Nanobody design against a muconolactone isomerase domain protein

The target was a muconolactone isomerase domain-containing protein from Acidobacteriota, possibly one domain of a longer chain.

Target sequence: MQFLVLTERKTDHFPAEEWTRERIAAEGQRVRELYGAGVVRSIWRRKDKPGAALLIEASSEAAAREAIESLPLAKLGMISFPVVTELEPYPALGPS

Starting nanobody: EVQLVESGGGLVQPGGSLRLSCAASGFTSDDYYVAWFRQAPGKEREGVSGIHGWEDITYYADSVKGRFTISSDNAKNTVYLQMNSLRPEDTAVYYCARDDLDDVTSNDEDDIEYWGKGTLVTVSS

Backbone model:
């Protein structure tokens, strides 16, 4: 199953000094691990606010949430996920 | 071979503006941190501003907040420092420095791996 996840960085609650090079590097490393495992299929930086959009491949919503909660910034409470929703193929692009 | 090349320094009057560029070449990582440092004659090097290139998270020293703006253009592999309302105390050699975030183990500014040669900014009437 595929899930859309939108994240937001809590930049209003954590000043710039909290977003250290080590924390940002650890986040990237965990994303690369999830990508290599086939769990993160795509990730994009959002242009409307600080955060990311992810396409997650997981067996359930609970598994998708577990994957995103394993992100270092999520463990620190520095990001939120206002959108976690399963996707299905859009009918107009189906078999024709 | 990796390179960082600063440009845009020069002589400007107080209250004037300059834009510094830090052009990166030969780097293979898409995930980076770039910071600007400056060193005035007889002074220790100090941090000015920093950016995580894909995260839009920026840092500014208190002395430059509201006057300087850091930004990135990842299509050109270039980081900019827009310096407005310049003062004589901003006179220094400005350096850009870069870490690739694939393997960062320290937040210490002295551990930033790649440094440019610097560009001179002189603010004088």
């Amino acid at each position: 199953m595929q899930f859309l996840v939108l994240t937001e960085r809590k930049t209003d609650h954590f000043p710039a000094e909290e977003w250290t090079r080590e924390r940002i590097a650890a986040e990237g490393q965990r994303v690369r691990e999830l990508y290599g495992a086939g769990v993160v299929r795509s990730i994009w930086r959002r242009k409307d606010k600080p955060g990311a959009a992810l396409l997650i491949e997981a067996s359930s919503e609970a598994a998708a949430r577990e994957a995103i909660e394993s992100l270092p910034l999520a463990k620190l409470g520095m990001i939120s996920f206002p959108v976690v929703t399963e996707l299905e193929p859009y009918p107009a692009l189906g078999p024709s | 071979e990796v390179q960082l090349v600063e440009s845009g320094g020069g002589l400007v009057q107080p209250g004037g503006s300059l834009r510094l560029s830090c052009a990166a070449s030969g780097f293979t990582s898409d995930d980076y941190y770039v910071a600007w440092f400056r060193q005035a004659p007889g002074k220790e090097r100090e941090g000015v501003s920093g950016i995580h290139g894909w995260e839009d998270i920026t840092y500014y020293a208190d002395s430059v907040k509201g006057r300087f703006t850091i930004s990135s253009d990842n299509a050109k592999n270039t980081v900019y420092l827009q310096m407005n309302s310049l003062r004589p105390e901003d006179t220094a050699v400005y350096y850009c420095a870069r870490d690739d975030l694939d393997d960062v183990t320290s937040n210490d500014e002295d551990d930033i791996e790649y440094w440019g040669k610097g560009t001179l900014v002189t603010v004088s009437s």

The site comprised a helical stretch of the target from Arg21 to Arg32, loop residues Arg9, Trp19 and Thr20, and a strand carrying Arg45. The binder approached it mainly through its CDR2 and CDR3 loops. Numbering is sequential along each chain and follows no antibody scheme. All structures and binding effects here are computed predictions, not measurements. Each step was compared with the incumbent, the best design up to that point.

1. Under the change of histidine 52 to tryptophan, in CDR2, predicted affinity for the target went down. The binder's His52 had hydrogen-bonded to the backbone of target Trp19 and rested against Arg21 and Ile24. The variant could not be placed reliably; the larger double ring may have been too bulky for this spot.

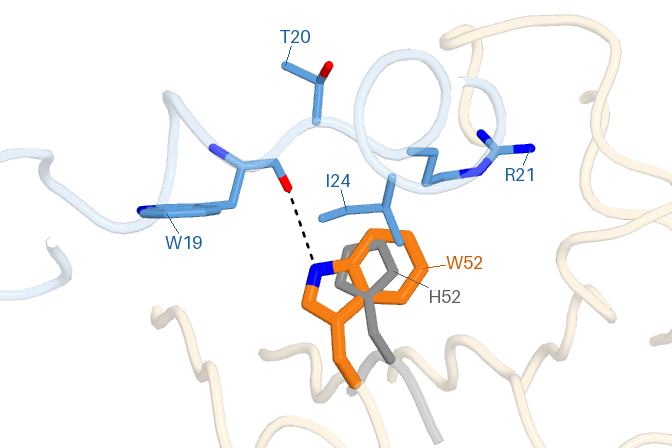
Histidine 52 to tryptophan near target Trp19, Thr20, Arg21 and Ile24, with the old side chain gray, the new one orange and target residues blue. In every panel, a dashed line is a polar contact in that particular model; only those that persist from model to model count as bonds in the text.

2. The variant with aspartate 102 to glutamine and asparagine 107 to glutamine, both in CDR3, showed reduced predicted binding. Asp102 had formed a salt bridge with target Arg32, while Asn107 had hydrogen-bonded to the backbone of target Arg21 and Glu22. No dependable pose emerged, so the lost charge, the longer amide or both could have been responsible.

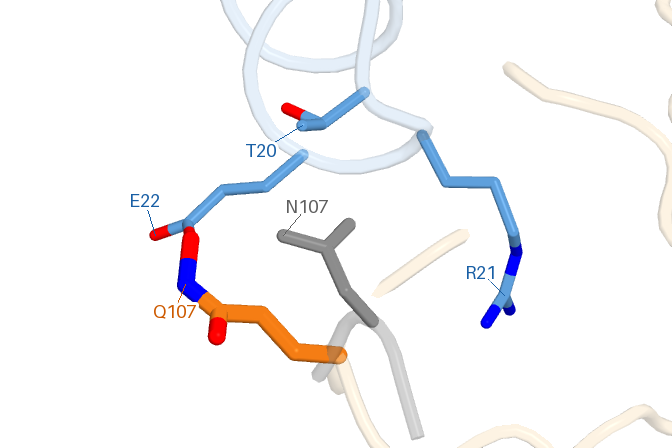
Asparagine 107 to glutamine beside target Thr20, Arg21 and Glu22.

3. Changing tryptophan 54 to phenylalanine, in CDR2, probably impaired binding, according to the prediction. Trp54 had made a hydrogen bond to target Arg45 through its own backbone, which phenylalanine could also offer. That contact did not explain the result, and the variant's placement was uncertain.

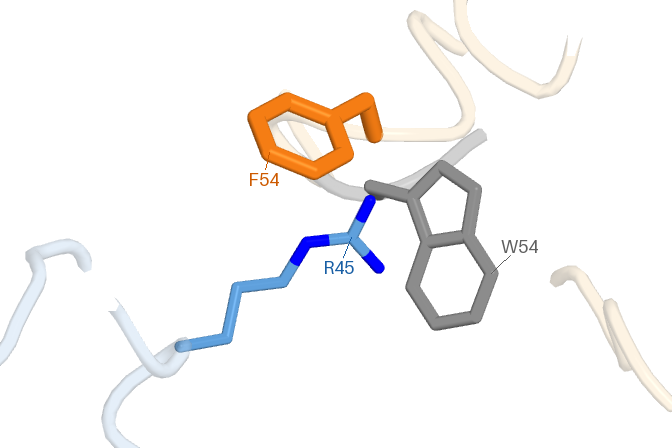
Tryptophan 54 to phenylalanine beside target Arg45.

4. Of the incumbent and the variant with isoleucine 57 to histidine, the better predicted binder was the incumbent. Ile57, in CDR2, had lain against target Arg9 and Trp19. The variant had no trustworthy pose, but a polar ring plausibly suited those surfaces less well than a hydrocarbon side chain.

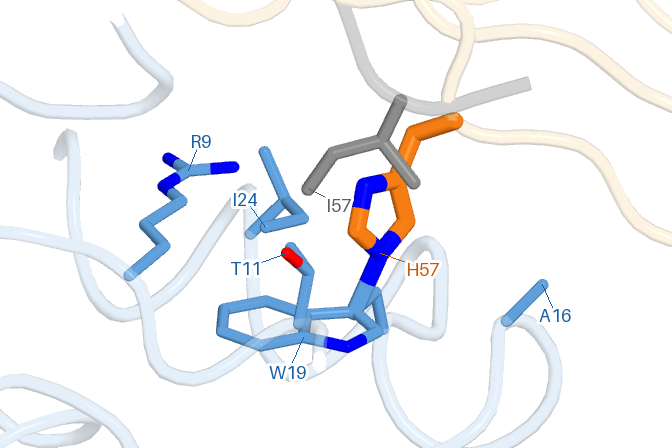
Isoleucine 57 to histidine near target Arg9, Ala16, Trp19 and Ile24.

5. The binder bearing asparagine 107 to serine was predicted to underperform the incumbent. Besides its hydrogen bonds, Asn107 had fitted against target Thr20 and Glu22. The variant's position was unresolved. Serine is shorter and lacks the amide, so it may have been unable to reach the same backbone groups.

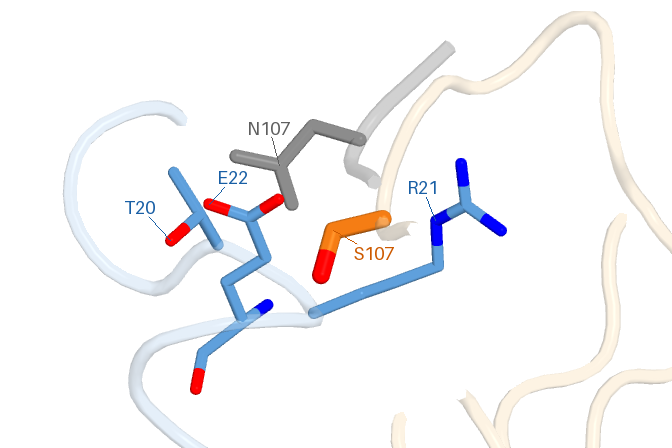
Asparagine 107 to serine, laid onto the earlier pose, with target Thr20, Arg21 and Glu22.

6. Under the change of aspartate 31 to phenylalanine, in CDR1, computed affinity went up. Asp31 had made no consistent contact, whereas Phe31 lay against target Ile24, Ala25 and Gly28. Small alanine and glycine residues leave room on a helix for a flat ring, and covering that nonpolar patch likely supplied the gain. This variant became the incumbent.

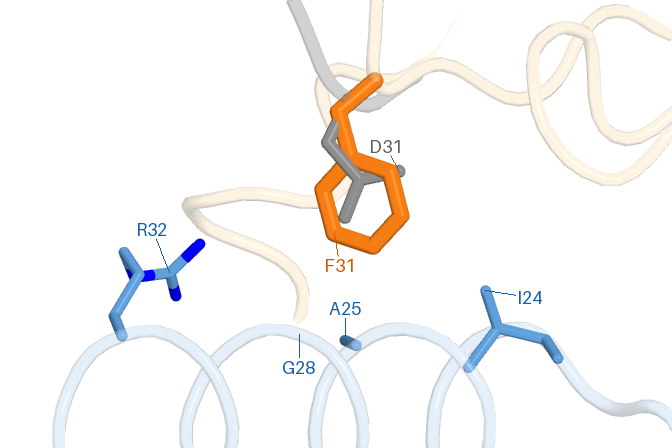
Aspartate 31 to phenylalanine near target Ile24, Ala25, Gly28 and Arg32.

7. The variant with leucine 101 to tryptophan showed greatly reduced predicted binding. Leu101, in CDR3, had nestled against target Arg21 and Ile24. No reliable complex was obtained. Tryptophan may have crowded a stretch of helix already shared with the binder's Phe31.

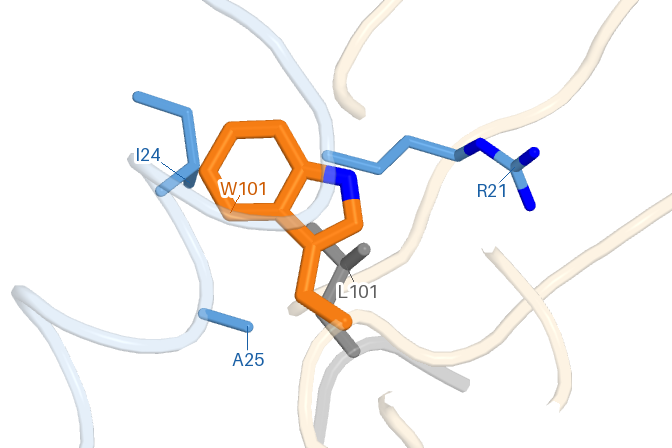
Leucine 101 to tryptophan, laid onto the earlier pose, with target Arg21, Ile24 and Ala25.

8. Changing serine 106 to valine and isoleucine 112 to tyrosine, both in CDR3, was predicted to impair binding severely. The backbone of Ser106 had hydrogen-bonded to target Arg21 and Glu22, and Ile112 had touched Arg21. The variant could not be positioned with confidence. Either larger side chain might have disturbed the loop's fit around that arginine.

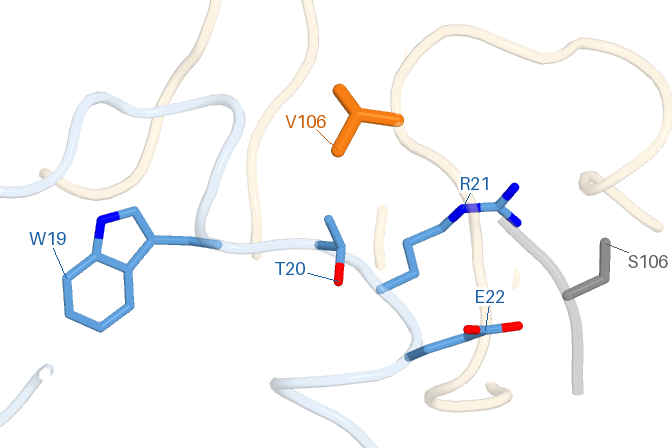
Serine 106 to valine, laid onto the earlier pose, with target Trp19, Thr20, Arg21 and Glu22.

9. Of the incumbent and the variant with histidine 52 to phenylalanine and aspartate 102 to glutamate, the better predicted binder was the variant. Phe52 gave up the histidine's hydrogen bond but contacted target Trp19, Thr20, Arg21 and Ile24. Glu102 only grazed target Arg32, where aspartate had made a salt bridge. Elsewhere, the binder's Trp54 lost contact with target Trp44, and its Asp56 with target Arg45. The snug nonpolar ring was a plausible source of the gain, though neither change was tested alone. Both were carried forward.

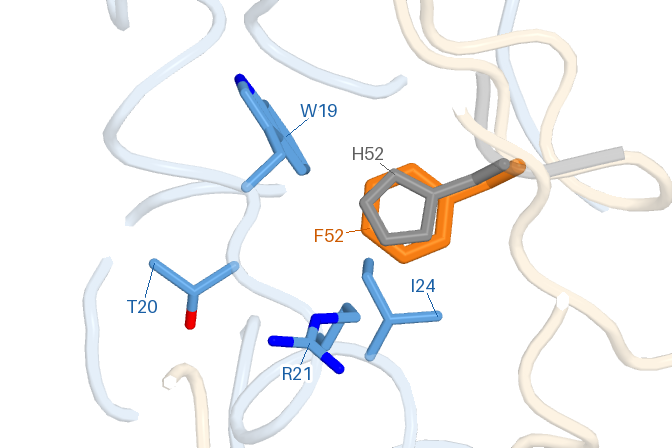
Histidine 52 to phenylalanine among target Trp19, Thr20, Arg21 and Ile24.

10. The binder bearing phenylalanine 52 to isoleucine and isoleucine 57 to methionine was predicted to underperform the incumbent. Ile52 reached only target Ile24, while Met57 touched target Trp19 as its predecessor had. The binder's Tyr59 gained a hydrogen bond to the Trp19 backbone. The contacts pointed to poorer filling at position 52, but a cost from methionine could not be excluded.

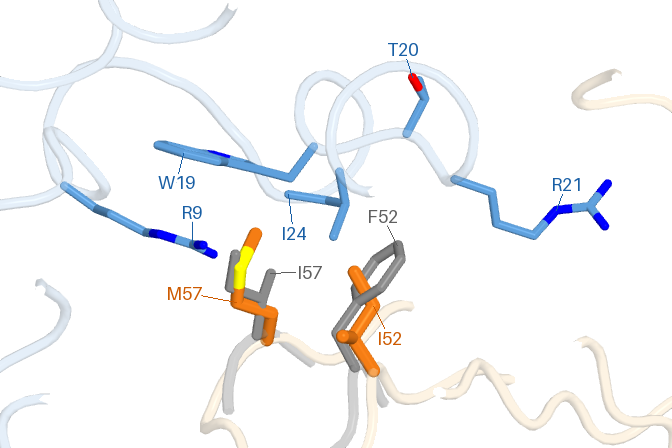
Phenylalanine 52 to isoleucine and isoleucine 57 to methionine near target Arg9, Trp19, Arg21 and Ile24.

11. Under the changes of tyrosine 33 to aspartate and asparagine 107 to lysine, predicted affinity fell sharply. Tyr33, in CDR1, had leaned on target Arg21, and Asn107 had gripped the nearby target backbone. Although the new charges might seem to complement target Arg21 and Glu22, no credible pose resulted. Losing the ring, the amide or both may have outweighed any attraction.

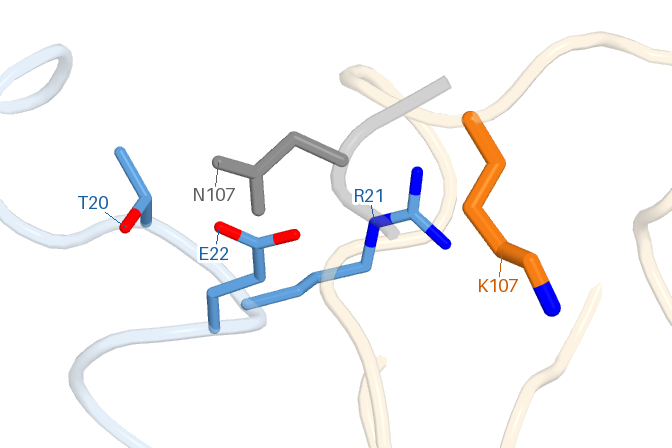
Asparagine 107 to lysine, laid onto the earlier pose, with target Thr20, Arg21 and Glu22.

12. The variant with phenylalanine 52 to threonine showed much weaker predicted binding. Thr52 held none of the ring's contacts from target Trp19 to Ile24. The binder's Trp54 also stopped resting against target Arg45, although its Ser106 gained a backbone hydrogen bond to target Arg21. A small polar side chain apparently left this space unfilled.

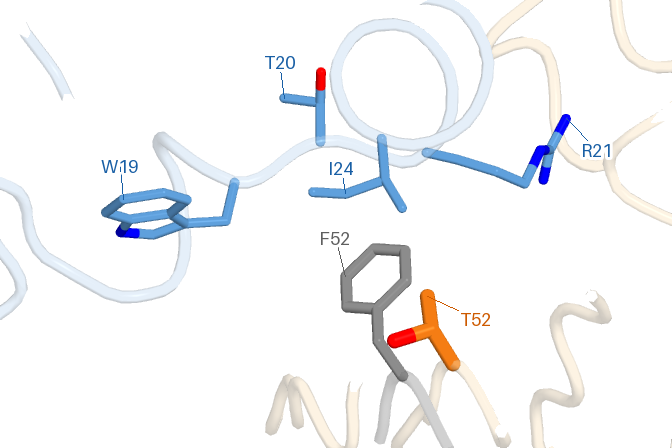
Phenylalanine 52 to threonine with target Trp19, Thr20, Arg21 and Ile24.

13. Changing glutamate 55 to tyrosine, in CDR2, was predicted to improve binding greatly. Glu55 had formed a salt bridge with target Arg9. Tyr55 instead made a backbone hydrogen bond to Arg9 and lay against both it and Ile24. The binder's Trp54 regained target Trp44, and its Asp56 recovered the salt bridge with target Arg45. A ring spanning loop and helix seemingly seated CDR2 better than an exposed charge pair had. This variant became the incumbent.

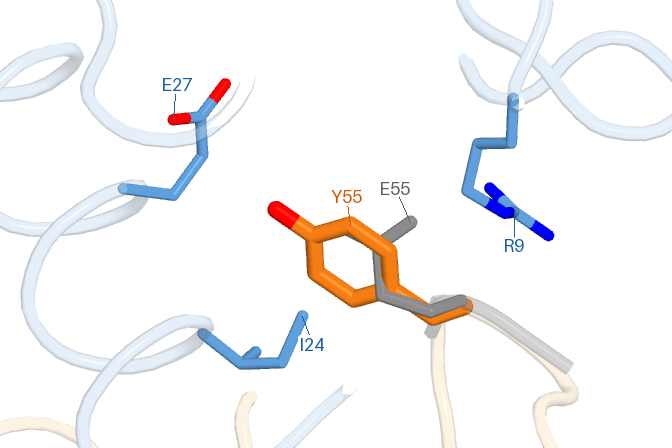
Glutamate 55 to tyrosine near target Arg9, Ile24 and Glu27.

14. Of the incumbent and the variant with glutamate 109 to proline, neither was clearly the better predicted binder. Both residues at this CDR3 position only brushed target Arg21, which suggested that the charge contributed little and that the loop tolerated proline. The incumbent was retained.

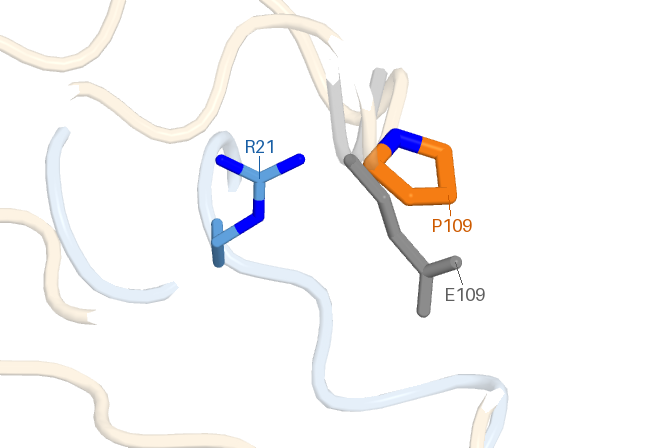
Glutamate 109 to proline beside target Arg21.

15. The binder bearing valine 34 to aspartate was predicted to perform like the incumbent. Neither residue at this CDR1 position engaged the target consistently. The binder's Glu102 gained contact with target Arg32, while its Ile57 lost target Arg9. Those shifts had no evident net effect, and the change was not kept.

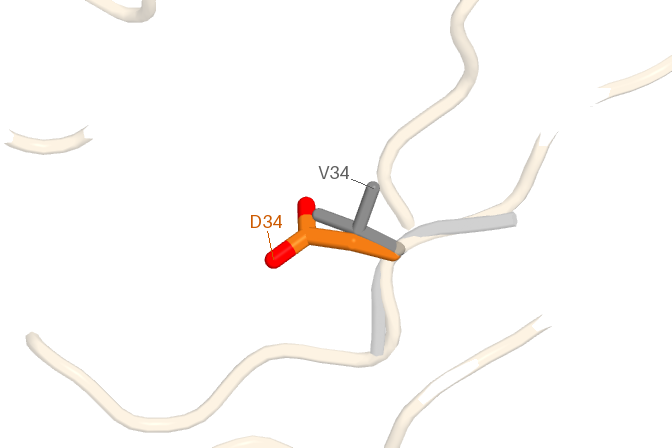
Valine 34 to aspartate, with no target residue close enough to be drawn.

16. Under the change of tryptophan 54 to glutamine, computed affinity dropped steeply. Gln54 kept the backbone hydrogen bond to target Arg45 but lost the side-chain contacts with Trp44 and Arg45. Together with the phenylalanine result in step 3, this suggested that the strand needed tryptophan's broad ring.

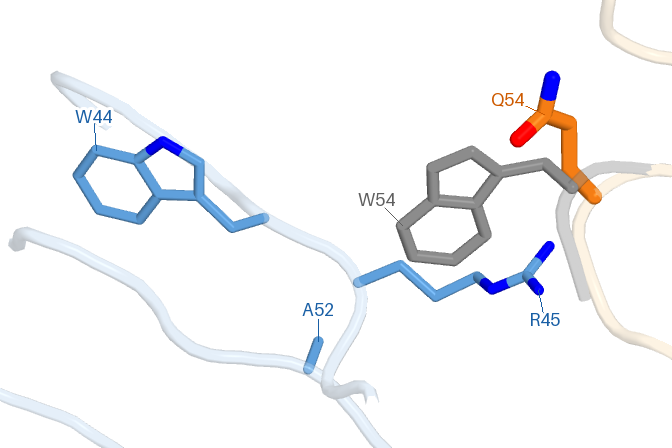
Tryptophan 54 to glutamine near target Trp44, Arg45 and Ala52.

17. The variant with valine 34 to aspartate and aspartate 103 to lysine showed essentially unchanged predicted binding. Neither position held a lasting target contact before or after, which may explain why even a charge reversal in CDR3 was tolerated. The binder's Asp56 lost its salt bridge with target Arg45, and its Ile57 lost target Arg9, without an evident penalty. The incumbent stayed.

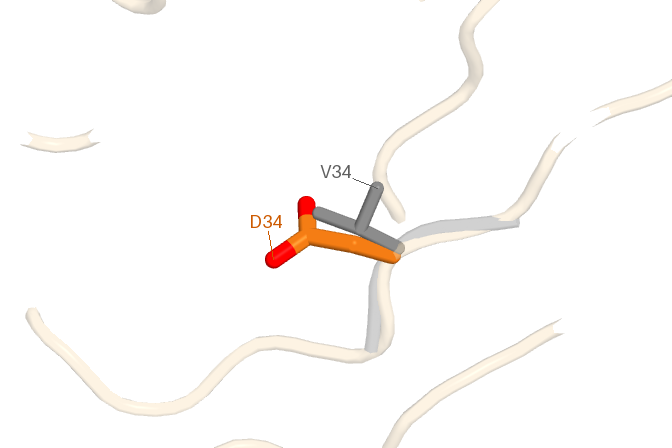
Valine 34 to aspartate, which had no target residue near enough to show.

The best design overall came from step 13. It carried aspartate 31 to phenylalanine, histidine 52 to phenylalanine, glutamate 55 to tyrosine and aspartate 102 to glutamate. It was predicted to bind far better than the starting nanobody, with a confidently modelled interface.

Final nanobody: EVQLVESGGGLVQPGGSLRLSCAASGFTSDFYYVAWFRQAPGKEREGVSGIFGWYDITYYADSVKGRFTISSDNAKNTVYLQMNSLRPEDTAVYYCARDDLEDVTSNDEDDIEYWGKGTLVTVSS

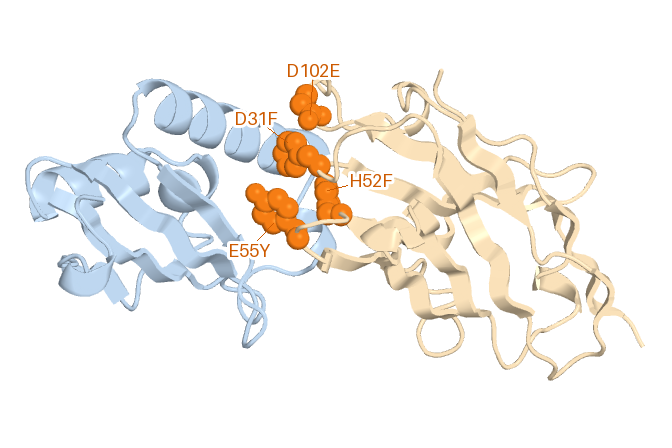
The whole final complex, with the target pale blue, the binder pale orange and side chains that differ from the start as orange spheres.

The predictions favored aromatic side chains around target Ile24: binder Phe31 over the open helix face, Phe52 between Trp19 and the helix, and Tyr55 reaching across to Arg9. They also favored Trp54 against target Trp44 and Arg45, and isoleucine over histidine at binder position 57. Target Arg21 was the other hub, surrounded by binder Tyr33, Leu101, Val104 and Ile112 and paired with Asp99. Beside it, the short amide of binder Asn107 bonded to the target backbone, and every variant that replaced it fared worse.

Size had to match the space. The predictions argued against tryptophan at binder positions 52 and 101, a small polar residue at 52, and phenylalanine or glutamine at 54. Despite the site's arginines, salt bridges from binder positions 55, 56 and 102 appeared dispensable, and the changes tried at 34, 103 and 109 offered no gain. Overall, the predictions favored well-fitted rings on the target's nonpolar surfaces, with the CDR3 hydrogen bonds around Arg21 and Glu22 preserved.